The problem at this site on bacterial glutamyl-tRNA amidotransferase was how to grip a helical surface crowded with both kinds of charge. Lysines and arginines lay among glutamates, polar side chains and scattered hydrophobic residues, so a binder had to cover surface while accommodating those charges.

Target: MSILTQLEQDIKEAMKARQEARLGAVRLIKSTVKNKEIELIRPLSEAEFFDVLSSMGKQRRDSIEQFEKANRMDLVAKEKSELEIIESYLPKRLSDEELTAVIEKTIQATGAKGAKDMGVVMKALKAETSGRVDGKTLADRVKSHLS

Starting binder, a 65-residue miniprotein: SRILRRLRRDLPKFFEFFRNYMKDAEEDGYDSEGRREEALKQFKFEFERMIVNQLQKIKEEEEKQ

In silico complex, binder last:
Amino acid sequence: MSILTQLEQDIKEAMKARQEARLGAVRLIKSTVKNKEIELIRPLSEAEFFDVLSSMGKQRRDSIEQFEKANRMDLVAKEKSELEIIESYLPKRLSDEELTAVIEKTIQATGAKGAKDMGVVMKALKAETSGRVDGKTLADRVKSHLS
Amino acid sequence: SRILRRLRRDLPKFFEFFRNYMKDAEEDGYDSEGRREEALKQFKFEFERMIVNQLQKIKEEEEKQ
Repeated sequence: MSILTQLEQDIKEAMKARQEARLGAVRLIKSTVKNKEIELIRPLSEAEFFDVLSSMGKQRRDSIEQFEKANRMDLVAKEKSELEIIESYLPKRLSDEELTAVIEKTIQATGAKGAKDMGVVMKALKAETSGRVDGKTLADRVKSHLS
Repeated sequence: SRILRRLRRDLPKFFEFFRNYMKDAEEDGYDSEGRREEALKQFKFEFERMIVNQLQKIKEEEEKQ
């Protein structure tokens, strides 16, 4: 079953259950995926789907911070509602210990020695880390391990 | 201006996204007149989020100079 077909099924279930917030959020996810697939002229892989969800999640976290500064707690609540649903489609996040282990395993497997090897390590990490850790956090941690 | 340049770049994509969002909601075969009102509220919210994020990016770029 394709990602879009699963999202369409989830939309139908949310309508049947009268879950208005979920319906709106899943429609947003579907529309974002469709736009991305139009740009690529192919379906998304699972990892690419997780990248889309992670980007949507980061956008909501950034907006929450700005709306909190503006004391717009009504908008914060709406952002948090959407964020929760987005995160329900992501795999379980890596703990600090799991992240360290996967980084060290990957550095050893690739033979990486220093900062010049950053790209090779990041590419090799993609399948295990997509959707499970913030991309900036991952990059900072890999850089730290290679220095 | 930086905000006008960012808006001119991103508004066509935002509008196309919203058009597709509305089309998908209609194709679900759901006969709720309230769907249009809910979609317009979502549009307003998405637009507010886009503006806030663009202004924050401009501020960050200026602080790095």

The binder's first helix lay along the target from M15 to N35, and its second faced mainly the target's Q59 to E82 region. All structures and effects described here are predictions from a structural model, plausible but never verified by measurement. Every substitution was in the binder and was made on the best design so far.

## Design 1

In the model, F17H/N53Q appeared neutral for binding and was not kept. Binder F17 had packed on target L28, S31 and T32, while N53 hydrogen-bonded to target S63. The variant could not be placed reliably, so contacts cannot explain the tie.

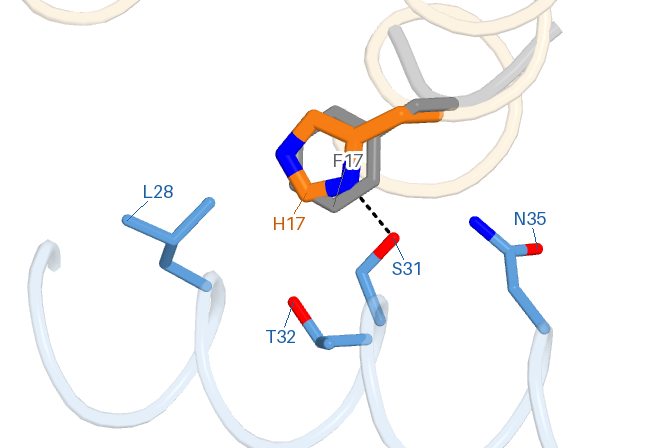
F17H near target L28, S31, T32 and N35, with the old side chain gray, the new one orange and target residues blue. Each close-up shows one of several predicted models, with close polar atoms joined by dashes; the text follows the consensus of the predictions, so the two can differ.

## Design 2

With Y21L/R49H, the binder was predicted to hold the target less firmly. Binder Y21 had rested on target R27 and L28, and R49 had formed salt bridges with target E79 and E82. The new pose was uncertain, but a shorter, mostly uncharged histidine would probably struggle to replace those bridges.

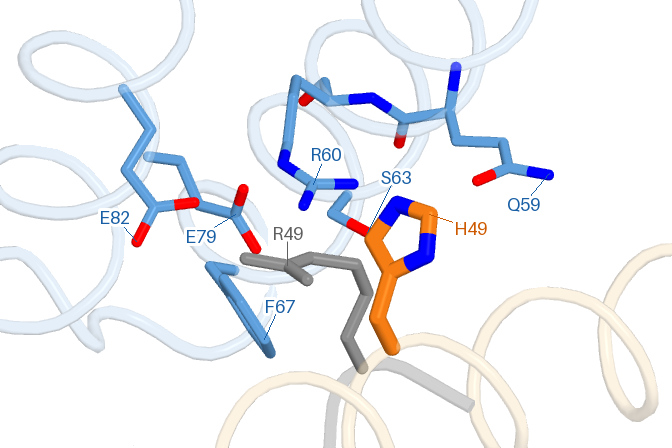
R49H beside target Q59, R60, E79 and E82.

## Design 3

For R35Y/R49Y, the predicted call was reduced binding. The pair removed the positive charges that had met target E20 (from binder R35) and target E79 and E82 (from R49). Lost charge pairing was a plausible cause, though no dependable pose emerged.

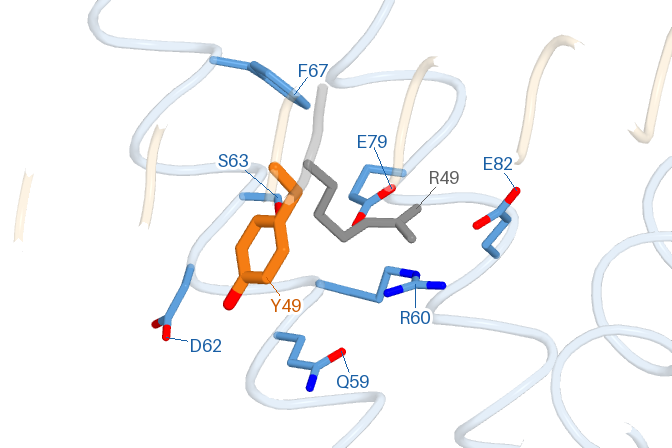
R49Y near target R60, F67, E79 and E82.

## Design 4

If the binder took on Y30D/K41E/Q42L/F45H, its engagement was expected to stay about the same. Binder D30 gained a salt bridge with target R27 and H45 a hydrogen bond to target E79, but L42 lost the glutamine's hydrogen bonds to target K78 and E82. Position 41 had no steady contact either way. Gains and losses may have cancelled, and the starting binder stayed.

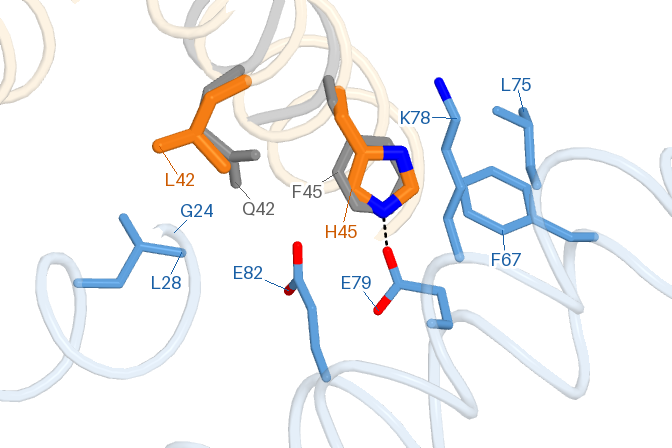
F45H and Q42L with target L28, K78, E79 and E82.

## Design 5

Predicted affinity for Y21I/D24S declined from the starting binder's. Isoleucine replaced the ring lying on target R27 and L28, and serine removed the charge paired with target K34. Either loss could have mattered, and the modelled pose was too uncertain to say more.

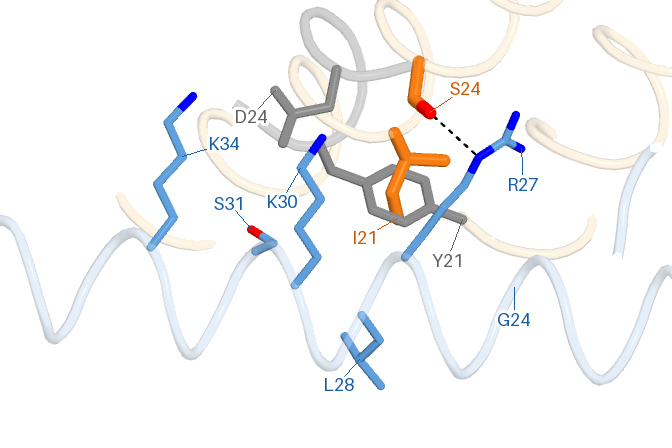
D24S and Y21I near target R27, L28 and K34.

## Design 6

What F45H/N53Q did to predicted binding was strengthen it, making this the best design so far. Binder H45 kept the phenylalanine's packing on target L75, K78 and E79 and added a hydrogen bond to E79, so a polar ring seemed to suit this charged patch. Binder Q53 traded target S63 for packing and a backbone hydrogen bond at target Q59. Each substitution had appeared in a neutral design, but neither was tested alone.

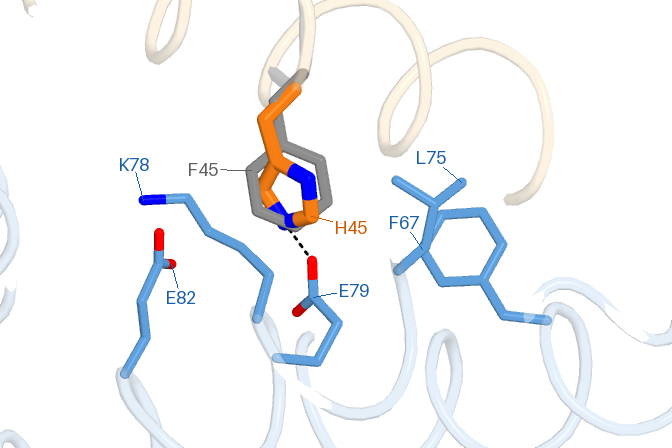
F45H against target L75, K78, E79 and E82.

## Design 7

According to the model, F17Y/R49L compromised binding severely. Tyrosine added a hydroxyl to the ring facing target L28, S31 and T32, and leucine could not form salt bridges with target E79 and E82. Without a trustworthy pose, the lost arginine was only the likelier suspect.

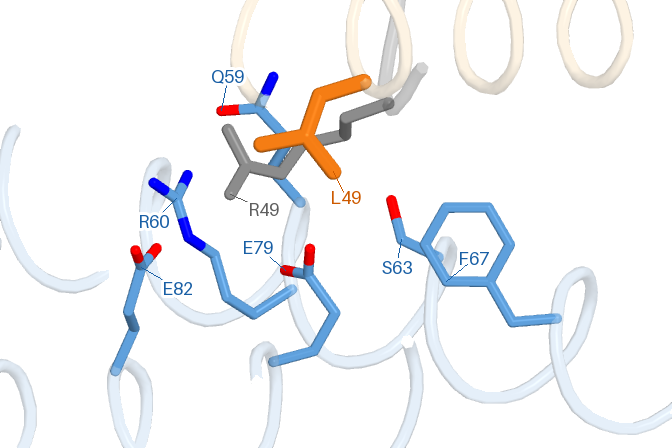
R49L near target Q59, S63, E79 and E82.

## Design 8

With Y21K/Y30A/E48L/R49F, the binder was expected to hold on far less firmly. The original side chains had touched target R27 and L28, M15, L75, and the E79/E82 pair, respectively. No convincing pose was found, though a lysine beside target R27 and an uncharged ring beside the glutamates both looked like poor chemical matches.

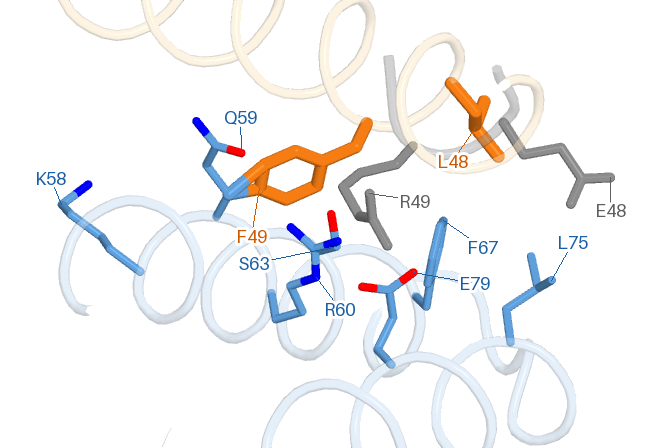
R49F and E48L near target R60, F67, L75 and E79.

## Design 9

The predicted call on F17I/N20L/Q42K was enhanced binding, and all three were carried forward. Binder I17 packed on target S31, T32 and N35, giving up L28. Binder L20 covered target S31, K34 and N35, where asparagine had only grazed N35. Binder K42 replaced hydrogen bonds with a salt bridge to target E82, despite lying near target R60.

Binder D24 also switched its salt bridge from target K34 to R27. Better packing and charge pairing may both have contributed.

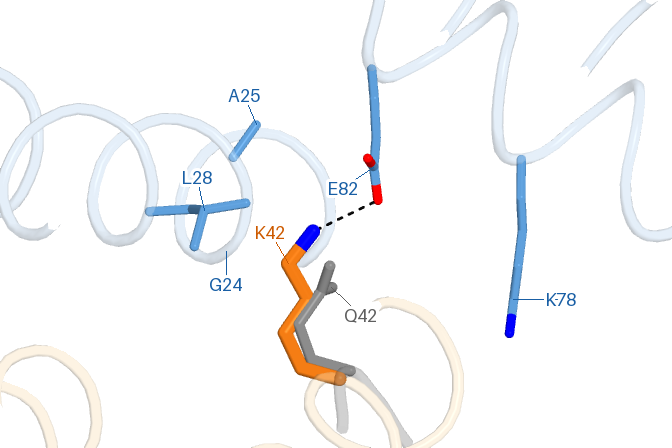
Q42K among target G24, L28, K78 and E82.

## Design 10

If the binder took on R35K/K42E/R49K, its engagement would likely be badly impaired. Binder E42 paired with target K78 but put a negative charge beside target E82. Binder K49 kept the salt bridge to target E79 and lost the one to E82, while position 35 contributed little before or after. Leaving target E82 without these positive partners probably explained much of the drop.

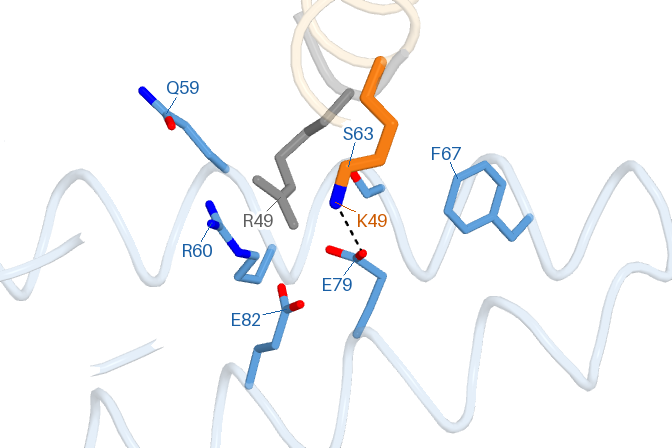
R49K with target R60, F67, E79 and E82.

## Design 11

Computed affinity for E16L/I17T/R35K fell below the best design so far. Binder L16 packed on target N35, and T17 hydrogen-bonded to it but lost the isoleucine's packing on target T32. Binder K35 made no lasting contact. The added hydrogen bond may have been poor compensation for lost nonpolar coverage.

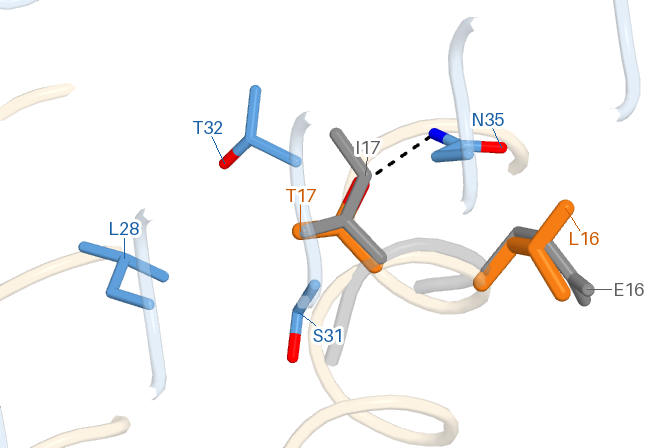
I17T and E16L beside target S31, T32 and N35.

## Design 12

What K42E/R49P did to modelled binding was weaken it sharply. Both original residues had formed salt bridges with target E82. The pose was unresolved, but reversing one charge and removing the other would be expected to hurt, and proline could also have disrupted the binder's second helix.

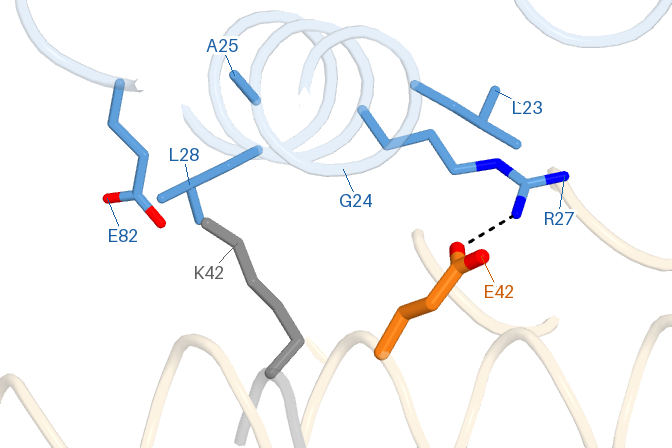
K42E near target G24, L28 and E82.

## Design 13

In the prediction, Y21M/E48Y appeared to compromise binding. Binder M21 kept target L28 and a backbone hydrogen bond to target S31, but lost the ring's packing on target G24 and R27. Binder Y48 settled on target F67 and L75, which glutamate had only brushed. That gain apparently did not offset the loss.

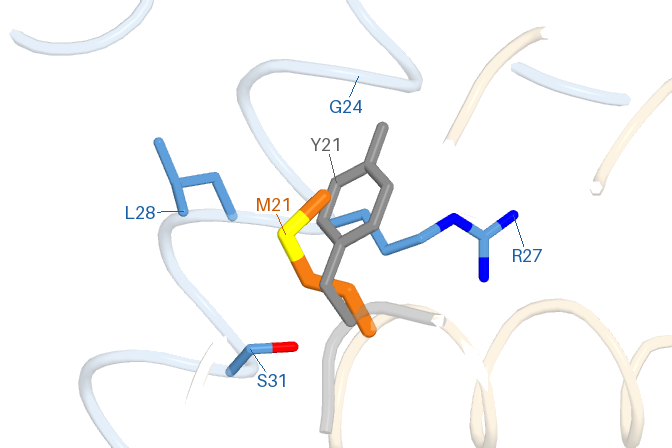
Y21M against target G24, R27, L28 and S31.

## Design 14

With E16R/Q53L, the binder was predicted to hold the target more firmly, and both were kept. Binder E16 had hardly reached target N35, whereas R16 hydrogen-bonded to it and formed a salt bridge with target E39. Binder L53 gave up the backbone hydrogen bond to target Q59 but packed across Q59, D62 and S63. Either the new charge pair or the broader packing could have driven the gain.

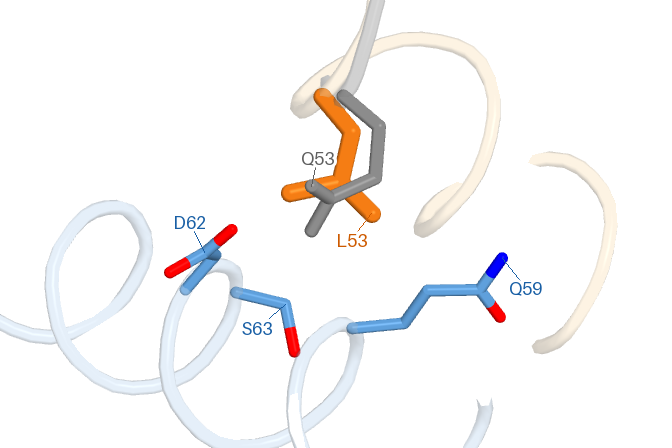
Q53L along target Q59, D62 and S63.

## Design 15

For A39I/M50F/Q56K/K59R, the predicted call was enhanced binding, and this became the best design so far. Binder K56 extended its packing from target Q66 to D62, and binder R59 hydrogen-bonded to Q66, where lysine had made no stable contact. Binder positions 39 and 50 had no steady partner on the target, so any contribution was presumably indirect.

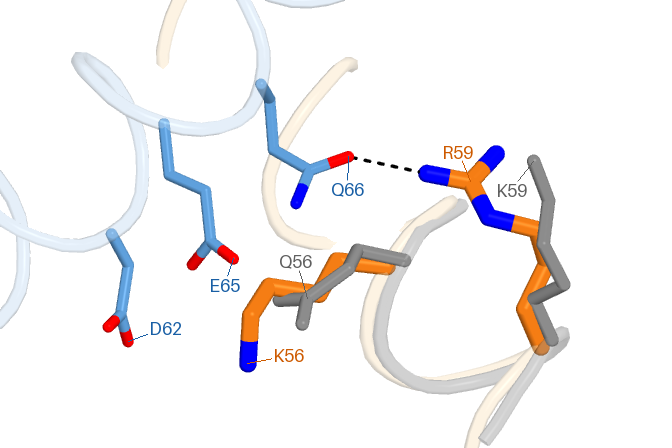
Q56K and K59R near target D62, E65 and Q66.

## Design 16

If the binder took on L20Y/E46K, its engagement was expected to suffer. Binder Y20 covered the same target residues as leucine: S31, K34, N35 and I38. Binder K46 stayed on target L28 and removed a like-charge clash with target E82, yet binder K42 lost its salt bridge to E82. The neighboring lysines may have interfered with each other.

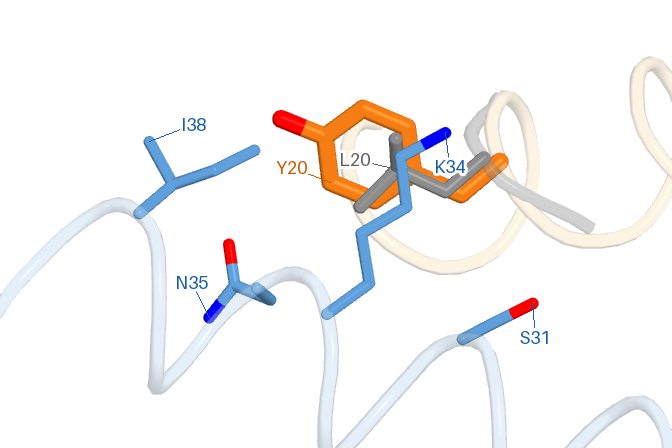
L20Y over target S31, K34, N35 and I38.

## Design 17

Predicted affinity for E37A/E38K showed no real departure from the best design so far, so neither was kept. Binder K38 turned repulsion from target E20 into a salt bridge, while position 37 stayed clear of the target. Binder K41 now lay near target K78, and that like-charge pairing may have offset the benefit.

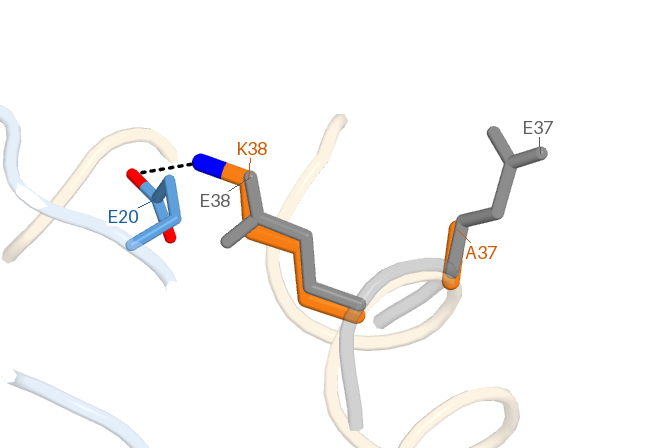
E38K and E37A with target E20.

## Design 18

What L20I/Y21L/K42E/K56E did to predicted binding was weaken it. Binder I20 lost target I38, and L21 lost target G24 and the backbone hydrogen bond to S31. Binder E42 again paired with target K78 while crowding E82, and E56 hydrogen-bonded to target Q66 but left D62. Binder D24 also shifted from target R27 to K34. The cost could not be assigned to any one substitution.

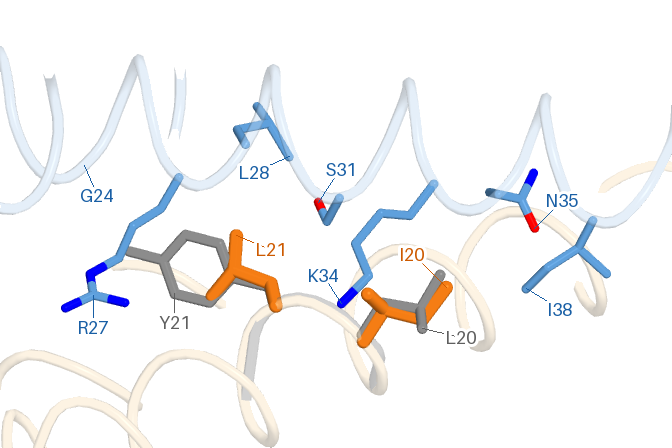
L20I and Y21L near target G24, R27, S31 and I38.

## Design 19

In the model, I17S/E48W appeared to damage binding heavily. Binder S17 hydrogen-bonded to target S31 but gave up the isoleucine's packing on S31, T32 and N35. Binder W48 lost the glutamate's salt bridge with target R72 and only skimmed target F67. Both positions probably gave up more than they gained.

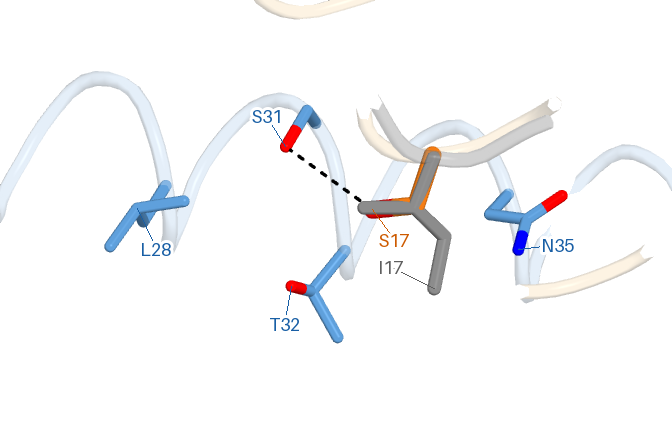
I17S beside target L28, S31, T32 and N35.

## What the predictions favor

The best overall was design 15, carrying E16R/F17I/N20L/A39I/Q42K/F45H/M50F/N53L/Q56K/K59R. Its predicted binding was far better than the starting binder's, with a confidently modelled interface.

Final binder: SRILRRLRRDLPKFFRIFRLYMKDAEEDGYDSEGRREEILKKFKHEFERFIVLQLKKIREEEEKQ

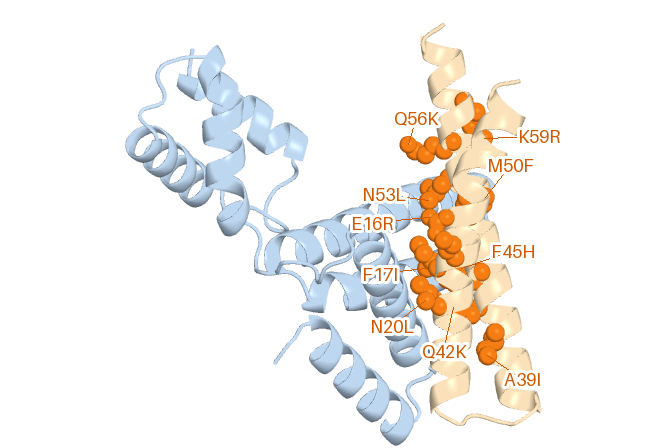
The final complex, with the target pale blue, the binder pale orange and side chains that differ from the start as orange spheres.

Substitutions always came in groups, so these preferences are inferences. On the binder's first helix, the predictions favored aliphatic I17 and L20 over the target's S31 to I38 stretch, and the Y21 ring across target G24, R27 and L28. Charges flanked that packing, with binder R16 meeting target E39, and binder D24 and D28 meeting target R27.

On the second helix, they favored binder R49, K42 and a hydrogen-bonding H45 facing the target's acidic E79/E82 patch, with binder E48 paired to target R72. Further along, nonpolar binder V52 and L53 covered the target's Q59 to F67 stretch, and the long, basic K56 and R59 reached target Q66.

The predictions argued against replacing binder R49, even with lysine, or Y21, since every design that did so fared worse. They also disfavored glutamate at binder position 42 and small polar residues in place of I17. Neither a larger side chain nor an extra salt bridge was enough to guarantee a predicted gain.